Substitutions in an antibody Fv against NusG

The starting design is an antibody Fv, a paired heavy and light variable domain, set against a largely helical surface of NusG, a transcription termination and antitermination protein from Bacillota. Every structure and binding effect here is a computer prediction rather than a measurement.

Target: MWAANNVGSWHALFVATGHEERIKRALDKHFDDQLKFIIPKRELKERKAGKWHLVKRYLFPGYILLKGKVTVETYYRLKQIPVLARLLKNEDGPLEIEKNEIEVIKKLIGNEDGHIGISTAYKINDRVKIISGPLAGLEGYIQSVDKKHGRAKVSLRFLGEPRTVQLGIDIVDKVNVF

Starting design: VH: EVQLVESGGGLVQPGGSLRLSCAASGFDFELYSMHWVRQAPGKGLEWVGWIELVNGDTDYADSVKGRFTISADTSKNTAYLQMNSLRAEDTAVYYCARALFYFDYWGQGTLVTVSS VL: DIQMTQSPSSLSASVGDRVTITCRASQDISKYVAWYQQKPGKAPKLLIYSASKLESGVPSRFSGSGSGTDFTLTISSLQPEDFATYYCQQDLYLRKTFGQGTKVEIK

Modelled complex:
Amino acid sequence: MWAANNVGSWHALFVATGHEERIKRALDKHFDDQLKFIIPKRELKERKAGKWHLVKRYLFPGYILLKGKVTVETYYRLKQIPVLARLLKNEDGPLEIEKNEIEVIKKLIGNEDGHIGISTAYKINDRVKIISGPLAGLEGYIQSVDKKHGRAKVSLRFLGEPRTVQLGIDIVDKVNVF
Amino acid sequence: EVQLVESGGGLVQPGGSLRLSCAASGFDFELYSMHWVRQAPGKGLEWVGWIELVNGDTDYADSVKGRFTISADTSKNTAYLQMNSLRAEDTAVYYCARALFYFDYWGQGTLVTVSS
Amino acid sequence: DIQMTQSPSSLSASVGDRVTITCRASQDISKYVAWYQQKPGKAPKLLIYSASKLESGVPSRFSGSGSGTDFTLTISSLQPEDFATYYCQQDLYLRKTFGQGTKVEIK
């Protein structure tokens, strides 16, 4: 019997490295619309060959998030995917992501695309103030900021473990207030 | 251009052995499981067994368990069905089919006749 | 194992007729049913997956419905090329099971 599992539950699927996108496409095609599959990604600016590029990197490499109720039928259907290394589970069935962990992740990814955009911020008295973007309201999770590379080091918890991830941030040097 | 081509069928006496091959091309072999499905003359489809190519796991229908063995060579993109202790009721066209969940591509089949 | 029971075992119909084939699973399999068409001497061909989703290249006169234990395949206007045997199949588990088949004959 799978306790604490409902339409609002979130789960983690561990997939073989390199198969994330193909597996998500198969999941989207072949599972009930009530199940949502998300590969969380962070948008970053990177400089290569003297040019700035907007790139997307996995938030949690090798993981696909699943929102919805995992029934016994869904579990057995998921097990049919050969490169799905495991549905994360405990002795009671599929492991639900803890509410305090997923609420932060949900704020970062916003709506349905799973993409964490670049936040905009400026300095006030040696502190960083988030003007807009996913980090608004989550300033307490920011450990440090690298203005030169446009990165905020953010402390998260995922599947019971602390994780430090770098998210995109754009520090504006001037604010024209008239 | 997914292709599945069975080979190795033929006439064999009861108690004999035969090995079927299923050569696959045009897709990522690791993403799918490979299944064998047979059809006796004038009869319906009967699932025989499967192999998961990433880890080599197999399972079999009760009617063939202990007599049939499914294997694969991923370097050749080929699955095999080793049939031992053949019986008259094993006479059928044998198909290989790929599945993520259901069979979207089938081979053309190879006939196995078990007869004295 | 999940038993799949098709009805009818055979039928005869005229071109233009609406044909309905039913399939019952021995237990709840949600929407995880596929339907196949098999013409004499040929391998089966996928028509419908997930109970109601039409495979690419399949004519729109084919449709599927159902959830739980009861499923249907419908041909809205039978064509001469639809003479074939039709099979349902549960795809909830790796151990696949098929219905016994329904032979459709054109009058």

Numbering runs sequentially along each chain, following no antibody scheme. Binder residues are called heavy or light, and all others belong to the target.

In CDR-H3, heavy Phe101 lies against His30, Phe31, Arg77, Gln80 and Ile81, flanked by heavy Leu100 on Ile81 and heavy Tyr102 on His30. Heavy Asp28 forms a salt bridge with Arg22, while CDR-H2 rests on Pro82. The light chain meets Lys29 on one side and Glu73, Tyr76, Arg77 and Gln80 on the other. This design is the current lead until a variant betters it.

1. Is tyrosine in place of light Asp91 a favourable change? No, it is predicted to be highly unfavourable. This CDR-L3 aspartate forms a salt bridge with Arg77 and backbone hydrogen bonds to Arg77 and Gln80. With tyrosine, the Fv cannot be placed reliably on the target. Losing the charge and adding a bulky ring beside Arg77 could both contribute.

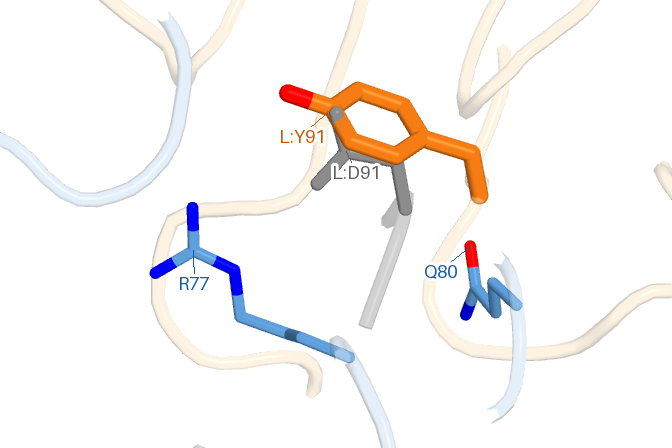
Tyrosine in place of light Asp91 near Arg77 and Gln80, with the old side chain gray, the new one orange and target residues blue. The close-ups each come from a single predicted structure, whose polar contacts are dashed; the text goes by what most predictions agree on, which may be fewer bonds.

2. Should phenylalanine in place of light Lys53 count as a gain in binding? No, the predicted effect is neutral. The CDR-L2 lysine donates a hydrogen bond to the backbone of Lys29, whereas the ring makes no lasting contact. That bond seems to contribute little, and the current lead keeps its lysine.

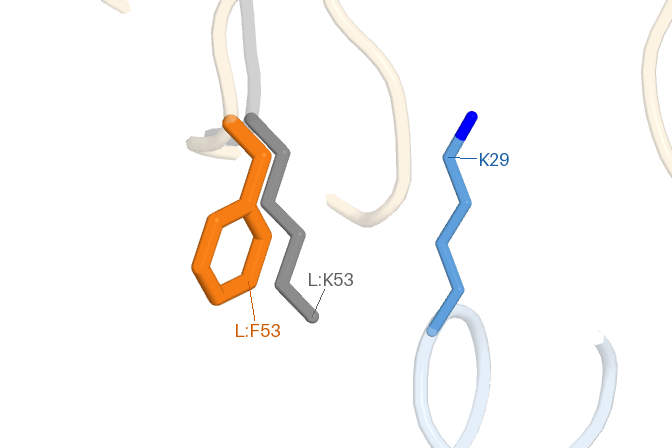
Phenylalanine in place of light Lys53, with the target's Lys29.

3. With arginine in place of light Tyr49, does binding go down? Yes, it is predicted to fall. This framework tyrosine rests against Lys29, while arginine hydrogen-bonds to that residue's backbone. Light Ser30 also gains contact with Glu73, and light Leu92 with Tyr76. These apparently do not repay the lost ring, perhaps because a positive charge now sits near a lysine.

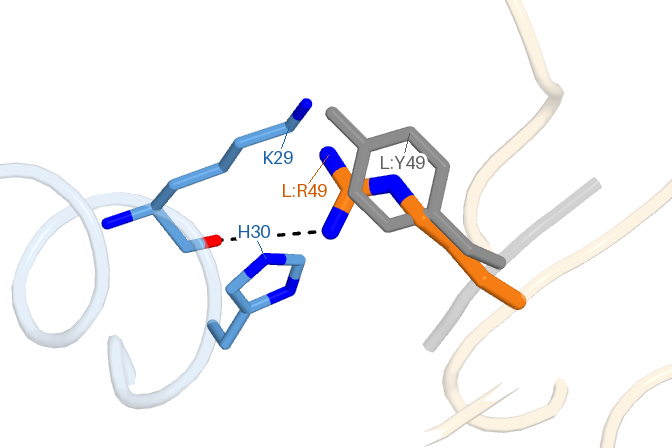
Arginine in place of light Tyr49, with Lys29 and His30 of the target.

4. If the binder carried threonine in place of heavy Leu31, would binding get stronger? No, it is expected to weaken sharply. The CDR-H1 leucine only grazes Ile23, Pro82 and Val83, yet the variant has no dependable bound structure. Such faint contacts do not explain the loss, though leucine may suit these nonpolar neighbours better than a short, polar side chain.

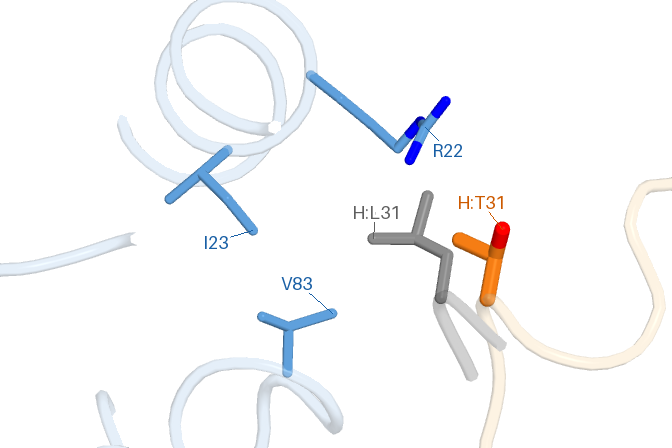
Threonine in place of heavy Leu31, near Arg22, Ile23 and Val83.

5. What would you anticipate from aspartate in place of heavy Asn55, proline in place of heavy Phe101 and glutamate in place of light Asp91? A steep decline in predicted binding, with no trustworthy placement of the Fv. Asn55, in CDR-H2, has no regular contact to lose. Proline removes the central ring and constrains the CDR-H3 backbone, while glutamate lengthens the side chain paired with Arg77. Either could disturb the interface, but the effects cannot be separated.

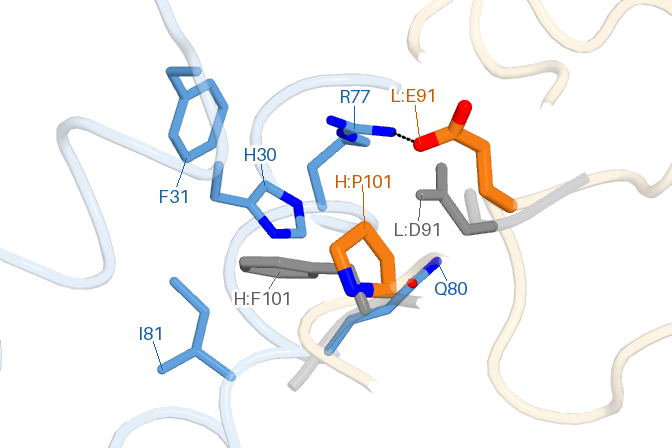
Proline in place of heavy Phe101 and glutamate in place of light Asp91, with His30, Phe31, Arg77, Gln80 and Ile81.

6. Is phenylalanine in place of light Leu94 favourable? No, the prediction is unfavourable. The CDR-L3 leucine lies against Gln80. Phenylalanine touches both Gln80 and Lys79, and light Tyr49 gains contact with His30. The added contacts do not account for the decline, although a rigid ring may fit this polar edge less comfortably.

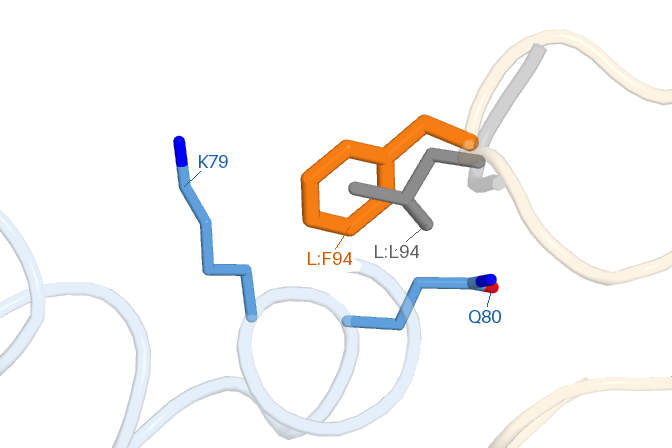
Phenylalanine in place of light Leu94, beside Lys79 and Gln80.

7. Is alanine in place of heavy Tyr102 a gain-of-binding variant? No, modelled binding is about unchanged. Tyrosine both leans on His30 and hydrogen-bonds to it, and alanine does neither. Other residues may compensate: light Tyr49 meets His30, light Ser50 bonds to its backbone, and heavy Leu100 reaches Ala26. The current lead retains tyrosine.

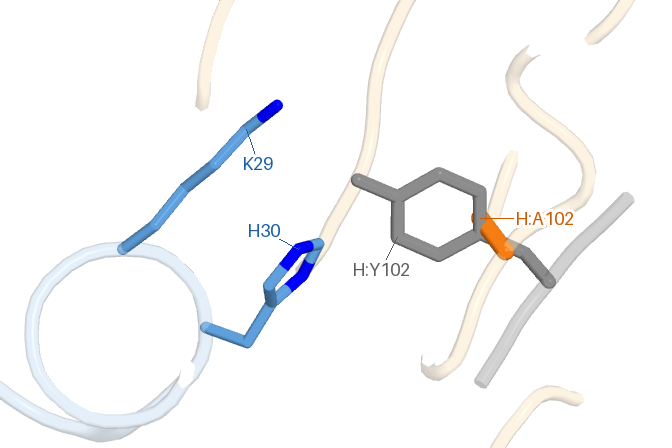
Alanine in place of heavy Tyr102, with Lys29 and His30 of the target.

8. Does binding drop with proline in place of heavy Tyr32, isoleucine in place of light Tyr32 and tyrosine in place of light Ser50? Yes, predicted binding drops heavily, and no convincing complex emerges. Originally, heavy Tyr32 in CDR-H1 brushes Pro82, light Tyr32 in CDR-L1 rests on Arg77, and light Ser50 in CDR-L2 just reaches His30 and Arg77. A distorted loop, a lost ring or crowding could each be responsible.

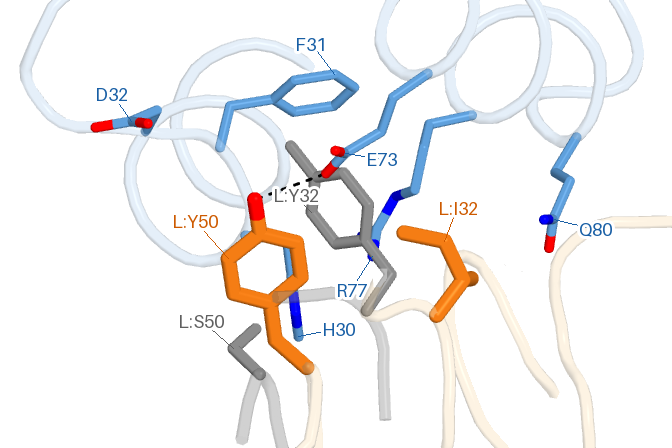
Tyrosine in place of light Ser50 and isoleucine in place of light Tyr32, with target residues including His30, Glu73, Arg77 and Gln80.

9. Would serine in place of heavy Leu100 strengthen binding? No, it is predicted to weaken it. Leucine sits against Ile81, whereas serine only skims His30 and Gln80. The small, polar side chain probably leaves the hydrophobic surface of Ile81 less well covered.

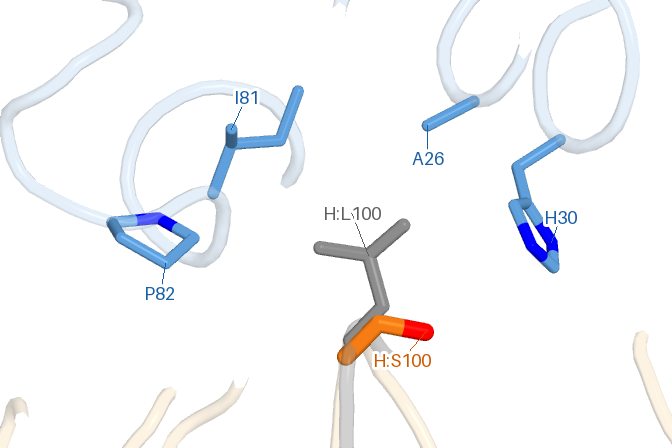
Serine in place of heavy Leu100, among Ala26, His30, Ile81 and Pro82.

10. What would you expect from alanine in place of heavy Phe29? An improvement in predicted binding. Neither side chain makes lasting contact with the target from this CDR-H1 position, and the only addition is light Ser30 against Glu73. The contacts leave the gain unexplained, though removing a ring might let the loop settle differently. This variant becomes the current lead.

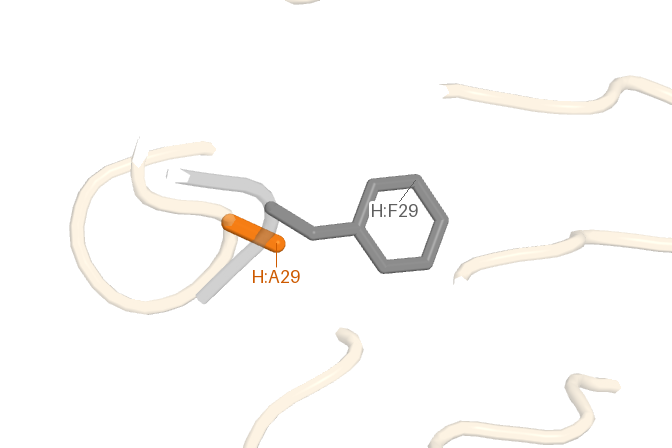
Alanine in place of heavy Phe29, with no target residue close enough to be drawn.

11. Is histidine in place of heavy Phe101 a favourable change? Yes, it is predicted to be favourable. Histidine gives up Ile81 but stays against His30, Phe31, Arg77 and Gln80, adding hydrogen bonds to His30 and Arg77, including the latter's backbone. A flat ring that can also hydrogen-bond seems to suit this partly polar site. Elsewhere, heavy Glu30 settles on Val83 with a backbone-to-backbone bond, and the heavy Leu100 backbone bonds to His30. Heavy Asp28 no longer presses on Arg22, and Glu73 parts from both light Ser30 and the like-charged light Asp28. Histidine joins the current lead.

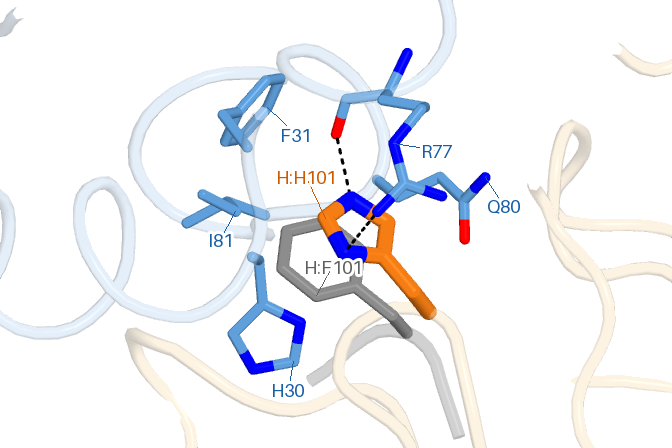
Histidine in place of heavy Phe101, with His30, Phe31, Arg77, Gln80 and Ile81.

12. Does aspartate in place of heavy Glu30 bring a gain? No, computed binding is much the same. Both acids, in CDR-H1, form a salt bridge with Arg22, touch Val83 and bond to its backbone. Aspartate trades a hydrogen bond to His19 for contact against Arg22. Charge appears to matter more than length here, and glutamate stays.

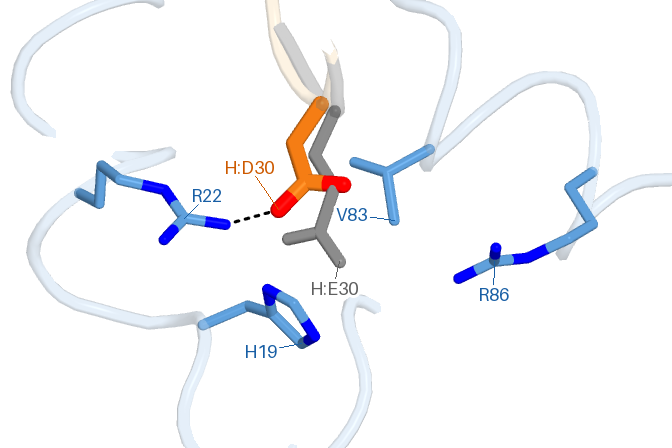
Aspartate in place of heavy Glu30, with His19, Arg22, Val83 and Arg86.

13. With phenylalanine in place of heavy Glu52, aspartate in place of heavy Val54 and isoleucine in place of heavy Leu100, does binding go down? No, it is predicted to go up. In CDR-H2, Phe52 keeps contact with Pro82 and adds Ala85, a plausible match of nonpolar surfaces. Asp54 exchanges valine's contact with Pro82 for a salt bridge to Arg86. Ile100 preserves leucine's contacts with His30 and Ile81. Heavy His101 shifts its His30 bond to that residue's backbone, while heavy Glu30 loses its His19 bond and its packing against Val83. No substitution can be credited alone, and all three enter the current lead.

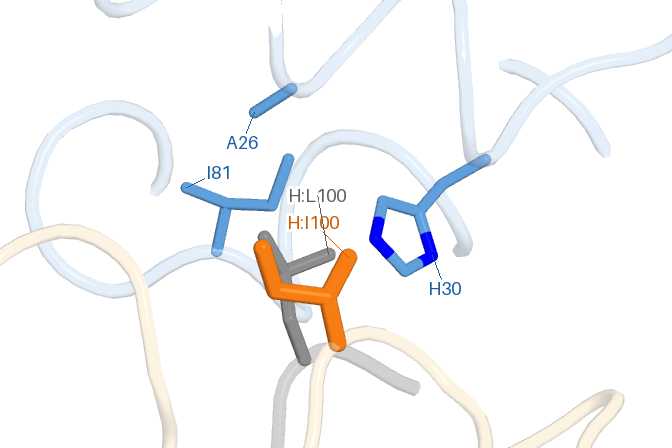
Isoleucine in place of heavy Leu100, with Ala26, His30 and Ile81.

14. Would binding get stronger with asparagine in place of heavy Asp28, serine in place of light Tyr32 and phenylalanine in place of light Leu92? No, it is expected to become much weaker. Neutral asparagine in CDR-H1 loses the Arg22 salt bridge, and serine hardly reaches Arg77. Phe92 in CDR-L3 keeps the backbone bond to Gln80 but not leucine's contacts with Glu73 and Arg77. Heavy His101 gains a bond to His30, but heavy Tyr102 loses its own, and the salt bridges from heavy Glu30 to Arg22 and heavy Asp54 to Arg86 disappear. The decline may reflect poorer engagement of all these arginines.

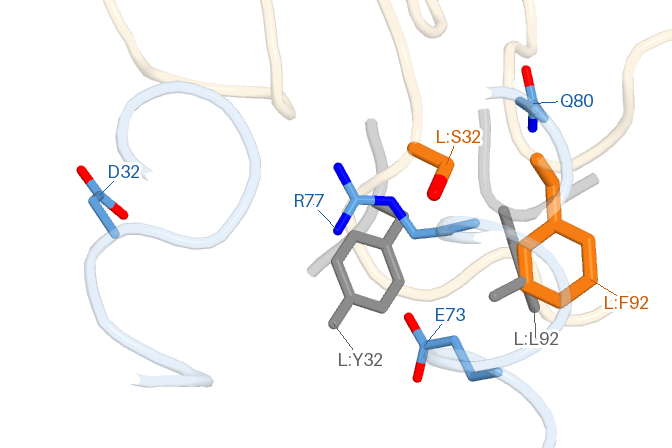
Phenylalanine in place of light Leu92 and serine in place of light Tyr32, with the target's Asp32, Glu73, Arg77 and Gln80.

15. What outcome would you anticipate from glutamate in place of light Lys31, methionine in place of light Tyr32 and arginine in place of light Lys53? A large decline in predicted binding. Reversing the charge at position 31 in CDR-L1 breaks a salt bridge with Asp32, leaving only a glancing contact with Gln34. Methionine still lies on Arg77, and arginine extends lysine's pairing with Asp33 to Asp32. Heavy Ile100 gains Ala26 and Lys29, and heavy Asp104 pairs with Lys29. However, heavy His101 loses its Phe31 contact and its bonds to Arg77. That central disruption may outweigh the gains, though its source is not isolated.

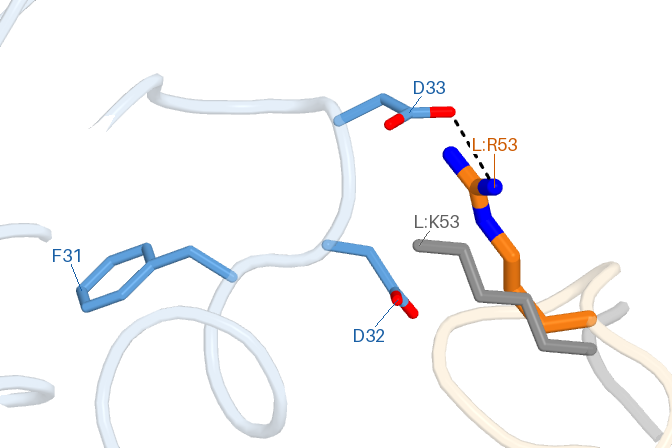
Arginine in place of light Lys53, with Phe31, Asp32 and Asp33 of the target.

16. Is glutamate in place of heavy Ile100 favourable? No, it is predicted to be strongly unfavourable. Glutamate hydrogen-bonds to His30 but abandons isoleucine's packing on His30 and Ile81. Heavy His101 picks up Ile81, and heavy Leu31 meets His19 and Arg22, but heavy Asp28 and Glu30 lose their Arg22 salt bridges, and the backbone bond to Val83 goes too. Together with the serine variant, this suggests that position 100 needs a hydrophobic side chain.

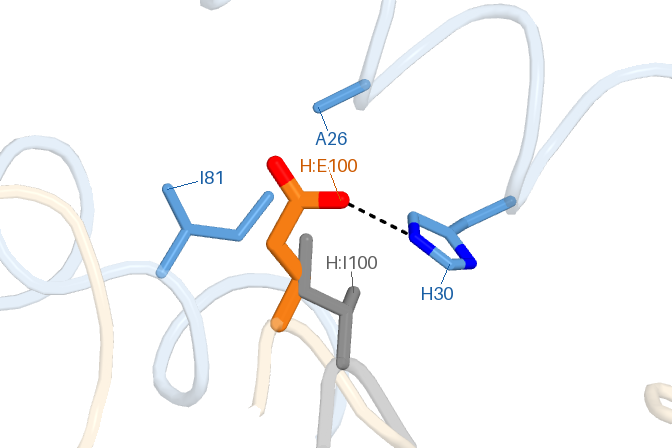
Glutamate in place of heavy Ile100, with Ala26, His30 and Ile81.

The best design overall is variant 13, carrying heavy Ala29, Phe52, Asp54, Ile100 and His101 with the original light chain. Its interface is modelled with confidence, and its predicted binding is far better than at the start.

Final design: VH: EVQLVESGGGLVQPGGSLRLSCAASGFDAELYSMHWVRQAPGKGLEWVGWIFLDNGDTDYADSVKGRFTISADTSKNTAYLQMNSLRAEDTAVYYCARAIHYFDYWGQGTLVTVSS VL: DIQMTQSPSSLSASVGDRVTITCRASQDISKYVAWYQQKPGKAPKLLIYSASKLESGVPSRFSGSGSGTDFTLTISSLQPEDFATYYCQQDLYLRKTFGQGTKVEIK

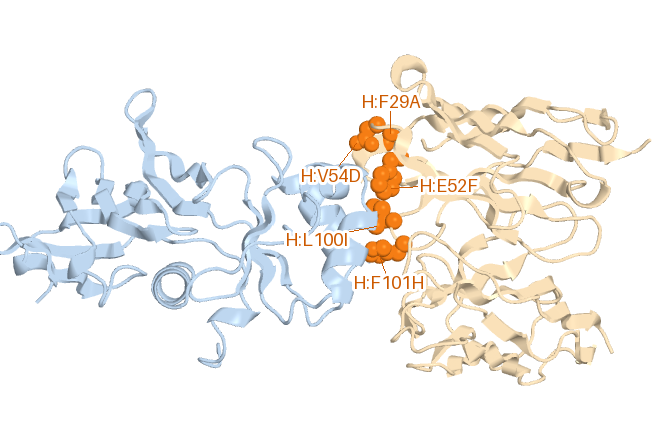
The whole final complex, with the target pale blue, the binder pale orange and side chains that differ from the start as orange spheres.

For this target, the predictions favour a centre built around His30, Arg77, Gln80 and Ile81. Heavy position 101 does best with a ring that can hydrogen-bond, and heavy 100 with a branched hydrophobic side chain. Light Asp91 pairs with Arg77, supported by light Tyr32 and Leu92, while light Leu94 and Lys96 meet Gln80.

Around that centre, the favoured design matches charges, with acids at heavy 28, 30 and 54 facing Arg22 and Arg86, and lysines at light 31 and 53 facing Asp32 and Asp33. Heavy Phe52 covers Pro82 and Ala85. Support for several of these choices comes only from contacts and combined substitutions. Alanine at heavy 29 is preferred for unclear reasons, while heavy 102 and light 53 tolerate change in the starting design.

The predictions argue against serine or glutamate at heavy 100, threonine at heavy 31, arginine at light 49, and the aromatic rings tried at light 91 and 94. Every variant replacing light Tyr32 also fares far worse, though always alongside other substitutions, so keeping that ring against Arg77 is the cautious choice.